Side-chain replacements in an antibody Fv against a cysteine-rich CPXCG protein

The starting design is an antibody Fv modelled against the cysteine-rich CPXCG protein of Sulfurospirillum, possibly a single domain of it. All structures and outcomes here are computed predictions, untested by experiment.

Target: MNHTLFDKTITCPYCWESFSIFIEPSLELGECYVEDCYVCCRPMEIYIASKDDDLIEIRIQRIEGNAF

Starting design: VH: QVQLVQSGAEVKKPGSSVKVSCKASGYTFSDRAIHWVRQAPGQGLEWIGYILLGYDDLEYNQNFKDKATITADESTNTAYMELSSLRSEDTAFYFCARRHPTLDYWGQGTTVTVSS VL: DIQLTQSPSSLSASVGDRVTMSCKSSQSLLEEPGFANLFAWYQQKPGKAPKLLIYWVDTLQSGVPSRFSGSGSGTDFTLTISSLQPEDIATYYCHQDQSGYTFGGGTKLEIK

Modelled complex:
């Protein structure tokens, strides 16, 4: 059913650094988890916005919203 | 289920202060910000500020930083907003709301009436 | 801070009509793939707190009827009610939390 972890390159909404994270395909649509940015250590909310076979779309935001 | 319950209506005289409470349940209180929003009678919505305990984060709308003081008590899952030096233009409905992913759950509102 | 301007300020329509209302931001909102666009719509009925309808421009909040939809990009955003119902009498507010936490002035919707 679910495949291996998805490797996604993301950009931190706080510090704008890019790096890879692993996304668990077992998460359902609309579920959120929090992961700290590897570079600045601030919390990123990561939502599963869509799932389609081997393709997962995510949406990332700051936990409190504001972007600089 | 997420629920925010606010304290009851307040009638205050000019120059006094008021402290409105917002008790949260159904989620981990320190993990999400509680925002405060004002609505003067017949008017739109105006953001006051937020508190996010898990990250020691607190921010105010510039227009309210000399008027409002936002605090929270994790042991009771309750956020507070104190308004000082009340004037008649502070008469409004005051709401608390949780942010996840934006302001998704709101308290029922607290009416603060400032009259002589 | 990003300012939001809603139009029209009031709107009257019949049950079953398709209703649209607009919100314009003073600056473009972020539209990068993989980032949330921090634009939302709220419904407020008299004497009640606002209720979240749509977040991220076009994502329907759980429990909100599918006749509500959002669209837009850049500075121009629209809320649509595909078939107006009597219970949709309310004031509708747009909101953004990308820069500041600001609301539009509202669109009051009435049934004629």
């Amino acid at each position: 059913m679910n495949h291996t972890l998805f490797d996604k390159t993301i950009t931190c909404p706080y510090c704008w650094e890019s790096f890879s994270i692993f996304i668990e395909p077992s998460l359902e649509l609309g579920e959120c988890y929090v992961e700290d940015c590897y570079v600045c250590c601030r919390p990123m909310e990561i939502y599963i916005a869509s799932k389609d076979d081997d393709l997962i779309e995510i949406r990332i935001q700051r936990i409190e919203g504001n972007a600089f | 289920q997420v629920q925010l319950v606010q304290s009851g209506a307040e009638v205050k005289k000019p120059g006094s202060s008021v402290k409105v409470s917002c008790k949260a349940s159904g989620y981990t209180f320190s993990d999400r910000a509680i925002h405060w929003v004002r609505q003067a009678p017949g008017q739109g919505l105006e953001w006051i500020g937020y508190i996010l305990l898990g990250y020691d984060d607190l921010e105010y709308n510039q227009n309210f930083k000399d008027k409002a003081t936002i605090t929270a008590d994790e042991s009771t899952n309750t956020a507070y907003m104190e308004l000082s030096s009340l004037r008649s233009e502070d008469t409004a409905f005051y709401f608390c709301a949780r942010r996840h992913p934006t302001l998704d759950y709101w308290g029922q509102g607290t009416t603060v009436t400032v009259s002589s | 801070d990003i300012q939001l301007t809603q139009s029209p300020s009031s709107l009257s329509a019949s049950v079953g009509d398709r209703v649209t209302m607009s919100c314009k931001s003073s600056q473009s909102l972020l539209e990068e793939p993989g980032f949330a666009n921090l634009f939302a719509w709220y419904q407020q009925k008299p004497g009640k707190a606002p209720k979240l309808l749509i977040y991220w421009v076009d994502t329907l909040q759980s429990g909100v009827p599918s006749r509500f939809s959002g669209s837009g990009s850049g500075t121009d955003f629209t809320l649509t009610i595909s078939s107006l119902q009597p219970e949709d009498i309310a004031t509708y507010y747009c909101h953004q939390d990308q820069s500041g936490y600001t609301f539009g002035g509202g669109t009051k919707l009435e049934i004629k």

Numbering runs sequentially along each chain. The Fv sits along the target's last strand and the tail that follows. Light-chain Gly34 and Ala36 form backbone hydrogen bonds with target Ile60, and light-chain Phe35 rests on target Thr11, Pro13 and Trp16. Light-chain Trp56 lies against target Tyr47 and Arg59 and hydrogen-bonds to Gln61. Heavy-chain Arg99 engages the target backbone from Arg62 to Glu64, while light-chain CDR3 holds target Asn66 and Ala67. This design is the current lead at the outset.

1. Heavy-chain Pro101→Trp leaves predicted affinity about the same. Proline, in CDR3, lies against target Tyr47 and makes a backbone hydrogen bond to Gln61. Tryptophan keeps both and also reaches target Cys32 and Glu45, so there seems to be room for bulk but no reward for it.

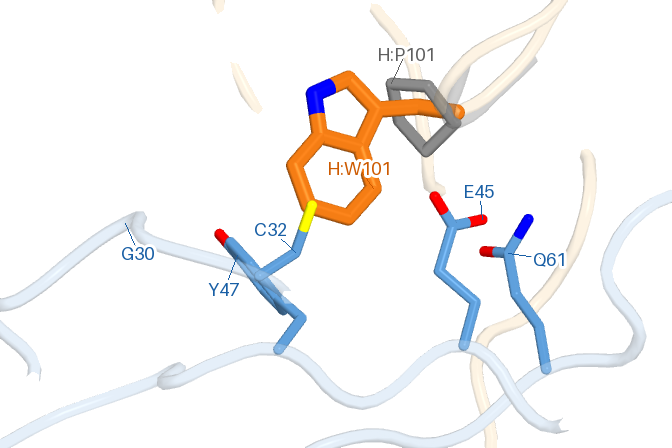
Heavy-chain Pro101→Trp near target Cys32, Glu45, Tyr47 and Gln61, with the old side chain gray, the new one orange and target residues blue. Only one of the repeated predictions is pictured each time, with dashes for its possible hydrogen bonds; only those that persist from model to model count as bonds in the text.

2. Computationally, the binder carrying light-chain Ser99→Tyr binds comparably to the current lead. This CDR3 serine only grazes target Asn66, and the much larger tyrosine merely brushes Asn66 and Ala67.

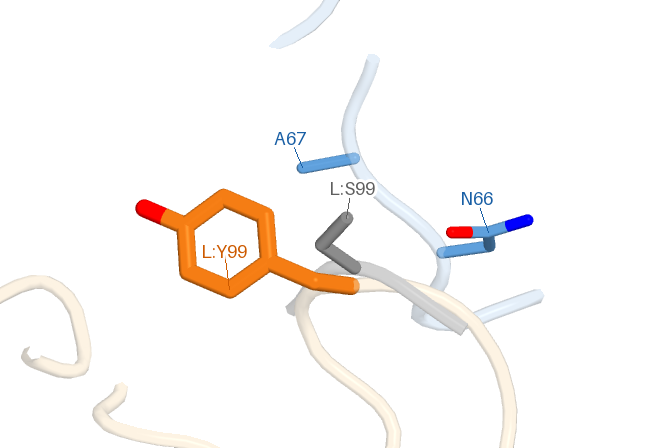
Light-chain Ser99→Tyr beside target Asn66 and Ala67.

3. With heavy-chain Arg99→Asn and light-chain Trp56→Ala, the Fv is predicted to associate far less readily than the current lead. No reliable bound arrangement emerges. Asparagine is probably too short to replace arginine's bonds to the backbone of target Arg62, Ile63 and Glu64, and alanine cannot cover target Tyr47 and Arg59 or bond to Gln61. Either loss, or both, could be responsible.

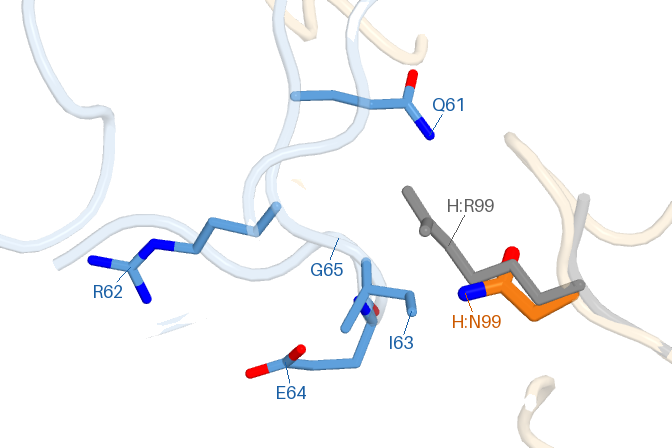
Heavy-chain Arg99→Asn, laid onto the earlier design's pose, beside target Gln61 to Gly65.

4. The light-chain Ser99→Asn variant, set against the current lead, is predicted to be an equivalent binder. Asparagine, like serine, scarcely meets target Asn66. With tyrosine also neutral, the position appears peripheral.

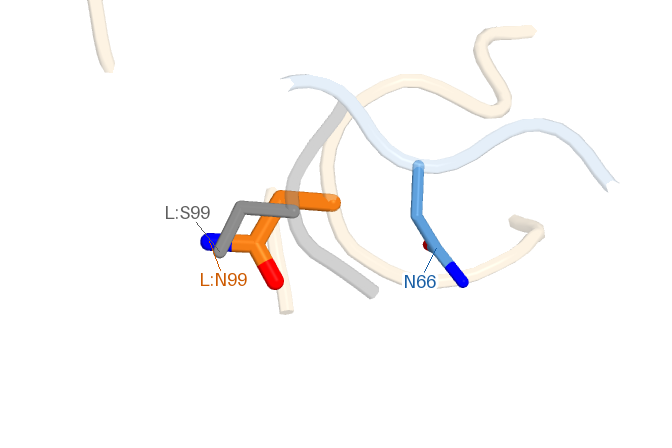
Light-chain Ser99→Asn beside target Asn66.

5. Heavy-chain Arg32→Leu maintains predicted affinity. The salt bridge from CDR1 to target Glu45 gives way to a glancing contact, while heavy-chain Leu52 settles against target Ile63. The charge pair may be worth little, or the new packing may offset its loss.

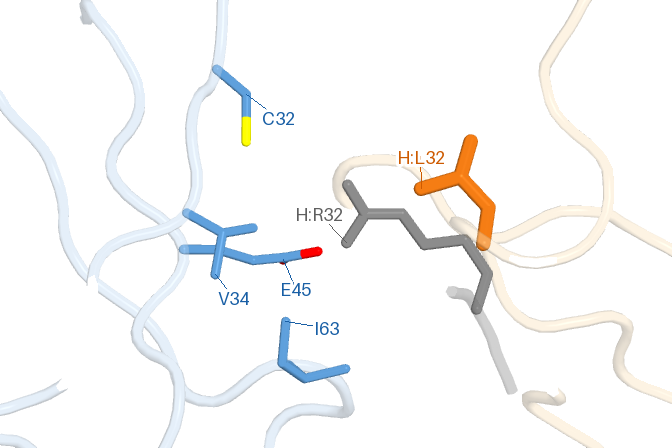
Heavy-chain Arg32→Leu among target Cys32, Val34, Glu45 and Ile63.

6. The binder carrying light-chain Gln98→Leu is computed to bind on a par with the current lead. Leucine retains the backbone hydrogen bond to target Ala67 and adds packing on Phe68. Heavy-chain His35 gains a hydrogen bond to target Glu64, and the like-charge approach of heavy-chain Asp57 to that glutamate disappears. Why these seemingly helpful changes yield nothing is unclear.

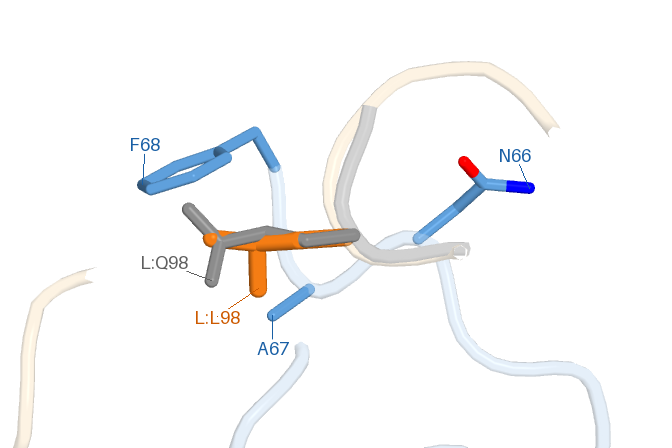
Light-chain Gln98→Leu beside target Asn66, Ala67 and Phe68.

7. With light-chain Gly100→Tyr, the Fv is expected to associate as readily as the current lead. Both residues bond to target Asn66 through their backbone, which may explain the indifference to side chain. Elsewhere, light-chain Leu30 and Phe35 gain contact with target Trp16 and Cys12, respectively.

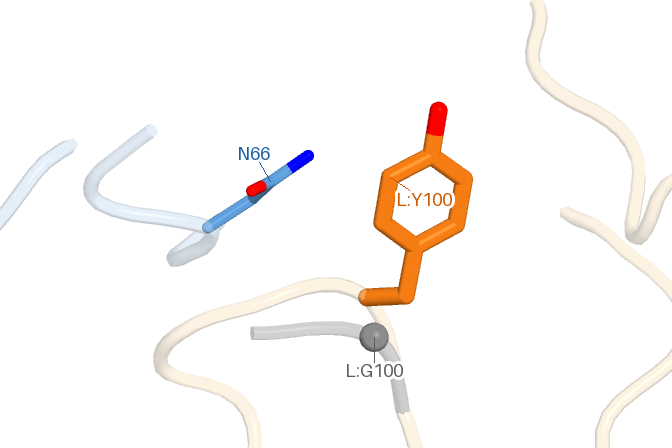
Light-chain Gly100→Tyr beside target Asn66.

8. The variant combining heavy-chain Tyr50→Val and Leu52→His is modelled as equivalent to the current lead. In CDR2, valine gives up tyrosine's packing on target Glu64, while histidine rests on target Ile63, which leucine only skimmed. Light-chain Leu30 gains target Trp16, but light-chain Leu38 and Gln98 lose target Gly65 and Ala67. Gains and losses may cancel.

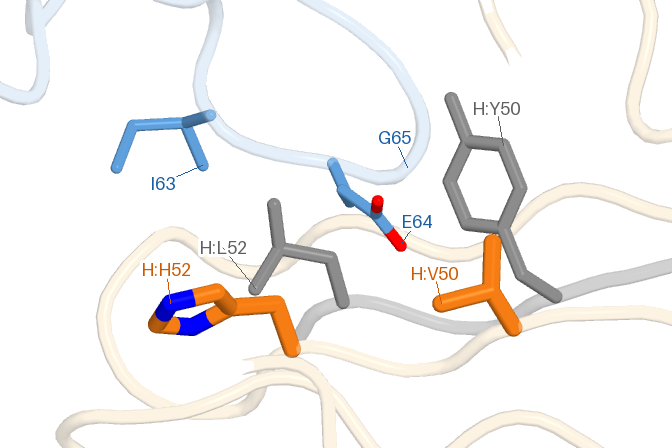
Heavy-chain Tyr50→Val and Leu52→His near target Ile63, Glu64 and Gly65.

9. Light-chain Gly34→Asn improves predicted affinity, and the variant becomes the current lead. Asparagine preserves the backbone pairing of CDR1 with target Ile60 and adds packing on Ile58, in the same strand. A side chain where glycine had none plausibly secures this edge. The gain comes although light-chain Gln98 loses its bond to target Ala67 and light-chain Tyr101 its packing on target Asn66.

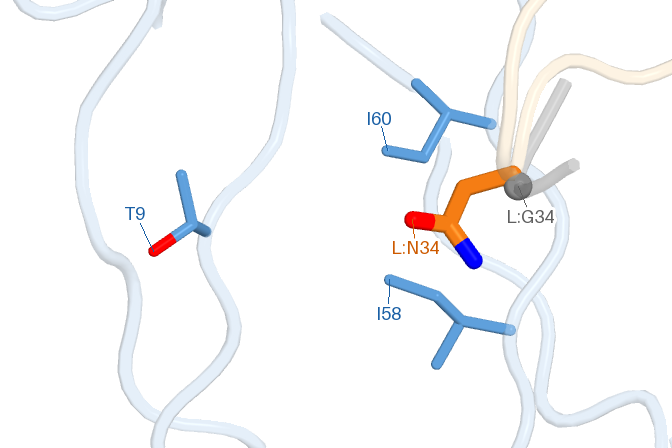
Light-chain Gly34→Asn among target Thr9, Ile58 and Ile60.

10. Computationally, the binder carrying heavy-chain Leu52→Trp binds less well than the current lead. Leucine by now lies against target Ile63. Tryptophan spreads over target Pro43, Ile63 and Glu64, but heavy-chain Tyr55 loses its own contact with Ile63. Since the smaller histidine was tolerated in trial 8, the indole may be crowding out its neighbour.

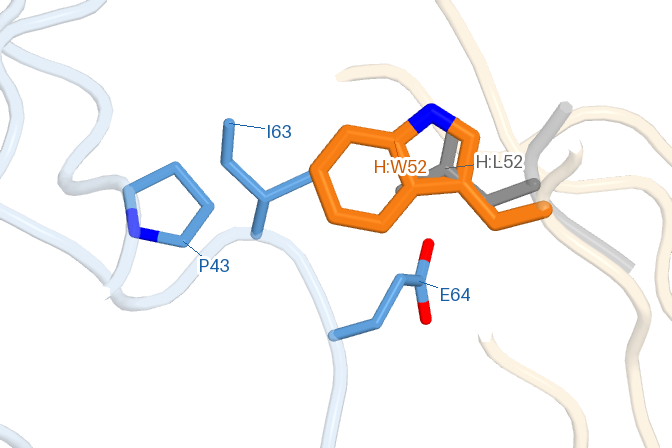
Heavy-chain Leu52→Trp against target Pro43, Ile63 and Glu64.

11. With light-chain Glu32→Ser and Tyr101→His, predicted association matches that of the current lead. Serine abandons glutamate's packing on target Trp16. Histidine only brushes target Glu64, whereas tyrosine hydrogen-bonds to it and to the Gly65 backbone. These contacts appear dispensable.

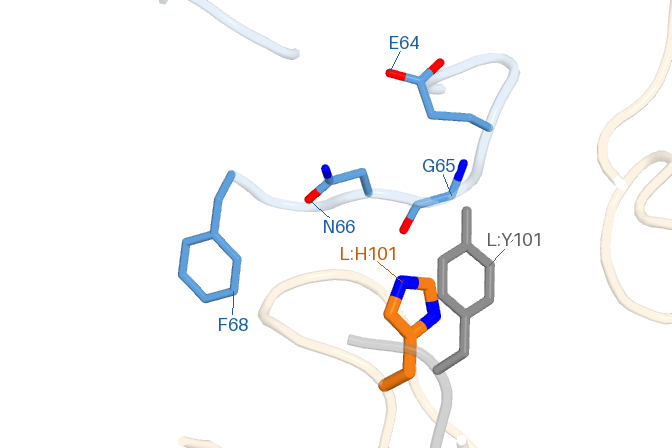
Light-chain Tyr101→His near target Glu64, Gly65, Asn66 and Phe68.

12. The variant combining heavy-chain Tyr50→Leu and light-chain Phe35→Leu is predicted to be a far stronger binder than the current lead, and takes its place. Heavy-chain position 50 shifts its packing from target Glu64 to Gly65, and heavy-chain Arg99 also stops packing on Glu64. Light-chain position 35 moves from target Thr11, Cys12 and Pro13 to Pro13, Trp16 and Ile60. A branched side chain may fit this hydrophobic patch better than a flat ring, but neither replacement is tested alone, so the credit cannot be divided.

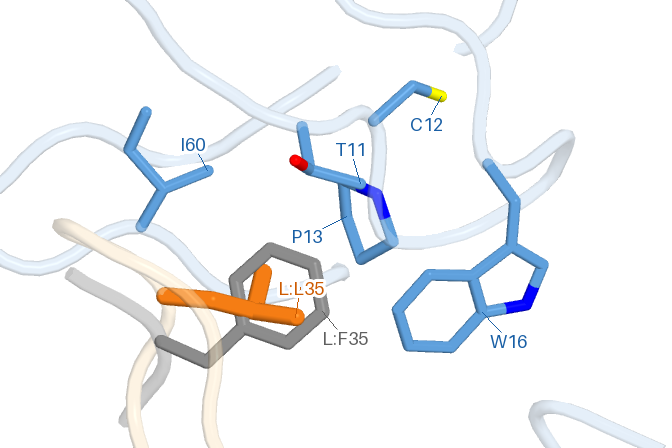
Light-chain Phe35→Leu among target Thr11, Cys12, Pro13, Trp16 and Ile60.

13. Light-chain Glu32→Gly leaves predicted affinity essentially unchanged. Glutamate lies on target Thr11 and Trp16, whereas glycine just grazes Thr11. Heavy-chain Ala33 and His35 pick up target Glu64, and heavy-chain Glu59 bonds to the target Gly65 backbone. This may offset other losses, including the heavy-chain Arg99 bond to target Arg62 and light-chain Leu35 packing on target Ile60.

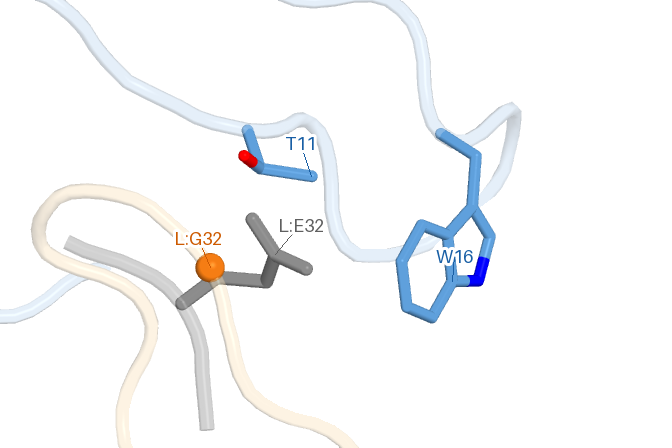
Light-chain Glu32→Gly beside target Thr11 and Trp16.

14. The binder carrying light-chain Tyr101→Phe is computed to bind comparably to the current lead. Removing the hydroxyl costs hydrogen bonds to target Arg62 and the Gly65 backbone, while the ring stays on Gly65. As in trial 11, this tyrosine's hydrogen bonds seem to contribute little.

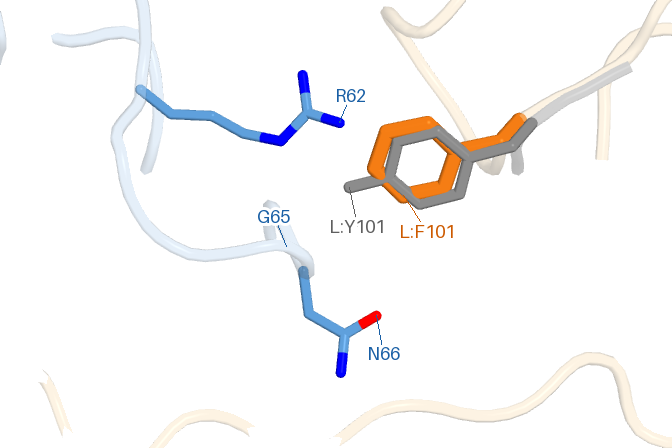
Light-chain Tyr101→Phe near target Arg62, Gly65 and Asn66.

15. With heavy-chain His100→Phe and light-chain Glu32→Gly, the Fv is expected to associate as readily as the current lead. Phenylalanine keeps histidine's packing on target Cys32 and Tyr47 without the hydrogen bond to Tyr47, suggesting that a ring suffices. Glycine again withdraws from target Trp16. The heavy chain gains contacts with target Glu64, while light-chain Leu35 loses target Trp16 and Ile60.

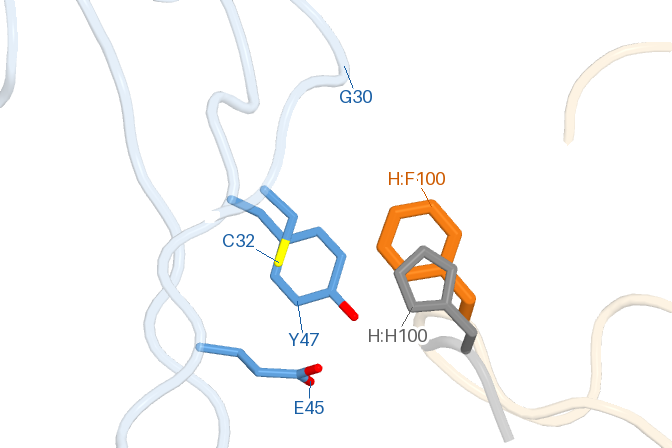
Heavy-chain His100→Phe near target Gly30, Cys32, Glu45 and Tyr47.

16. The light-chain Asp97→Gly variant, set against the current lead, is an equivalent binder in the predictions. This CDR3 position hydrogen-bonds to target Arg62 through its backbone, which glycine does too, so the carboxylate appears unnecessary.

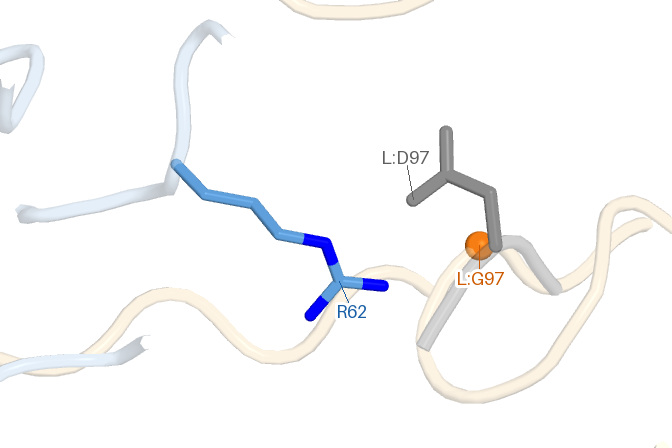
Light-chain Asp97→Gly beside target Arg62.

17. Light-chain Leu30→Val with light-chain Glu32→Gly maintains predicted affinity. Valine still rests on target Trp16, while glycine keeps only a faint contact with Thr11. Heavy-chain Arg99 trades its bond to the target Arg62 backbone for a salt bridge with Glu64, and light-chain Leu35 leaves target Ile60, with no evident net effect.

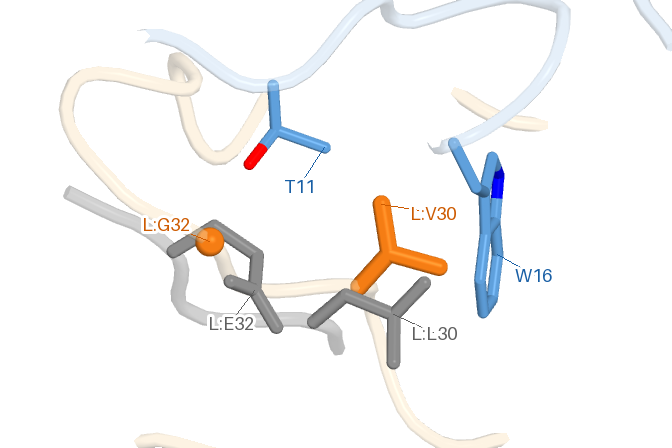
Light-chain Leu30→Val and Glu32→Gly beside target Thr11 and Trp16.

The best design overall is that of trial 12, carrying light-chain Gly34→Asn and Phe35→Leu with heavy-chain Tyr50→Leu. It is predicted to bind far better than the starting design, and its interface is modelled with moderate confidence.

Final design: VH: QVQLVQSGAEVKKPGSSVKVSCKASGYTFSDRAIHWVRQAPGQGLEWIGLILLGYDDLEYNQNFKDKATITADESTNTAYMELSSLRSEDTAFYFCARRHPTLDYWGQGTTVTVSS VL: DIQLTQSPSSLSASVGDRVTMSCKSSQSLLEEPNLANLFAWYQQKPGKAPKLLIYWVDTLQSGVPSRFSGSGSGTDFTLTISSLQPEDIATYYCHQDQSGYTFGGGTKLEIK

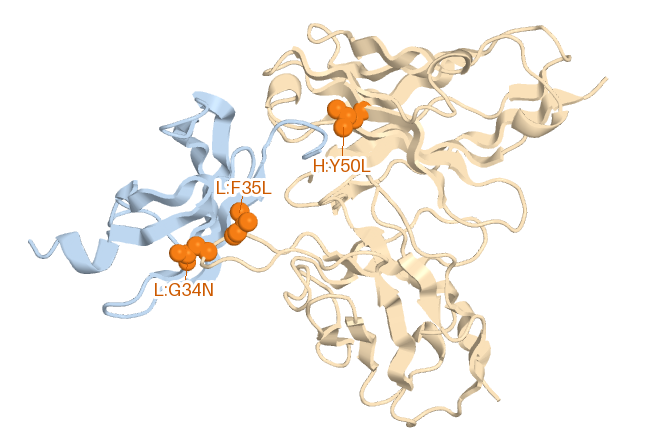
The whole final complex, with the target pale blue, the binder pale orange and side chains that differ from the start as orange spheres.

The predictions favor a binder that pairs its backbone with target Ile60 through light-chain positions 34 and 36. Asparagine suits light-chain position 34, where it packs on target Ile58 and, in the final design, bonds to the Thr9 backbone. Leucines are favored jointly at light-chain position 35, against target Pro13, Trp16 and Ile60, and heavy-chain position 50, against target Gly65. Heavy-chain Arg99 and light-chain Trp56 are best retained, offering a long hydrogen-bond donor to the target's tail and a broad ring to target Tyr47 and Arg59.

The predictions disfavor shortening those two together, or placing tryptophan at heavy-chain position 52 beside target Ile63. They tolerate the changes tried at heavy-chain positions 32, 100 and 101 and across light-chain CDR3, where added bulk brings no gain. The target appears to reward a close fit along its last strand and the adjoining surfaces more than extra contact with the tip of its tail.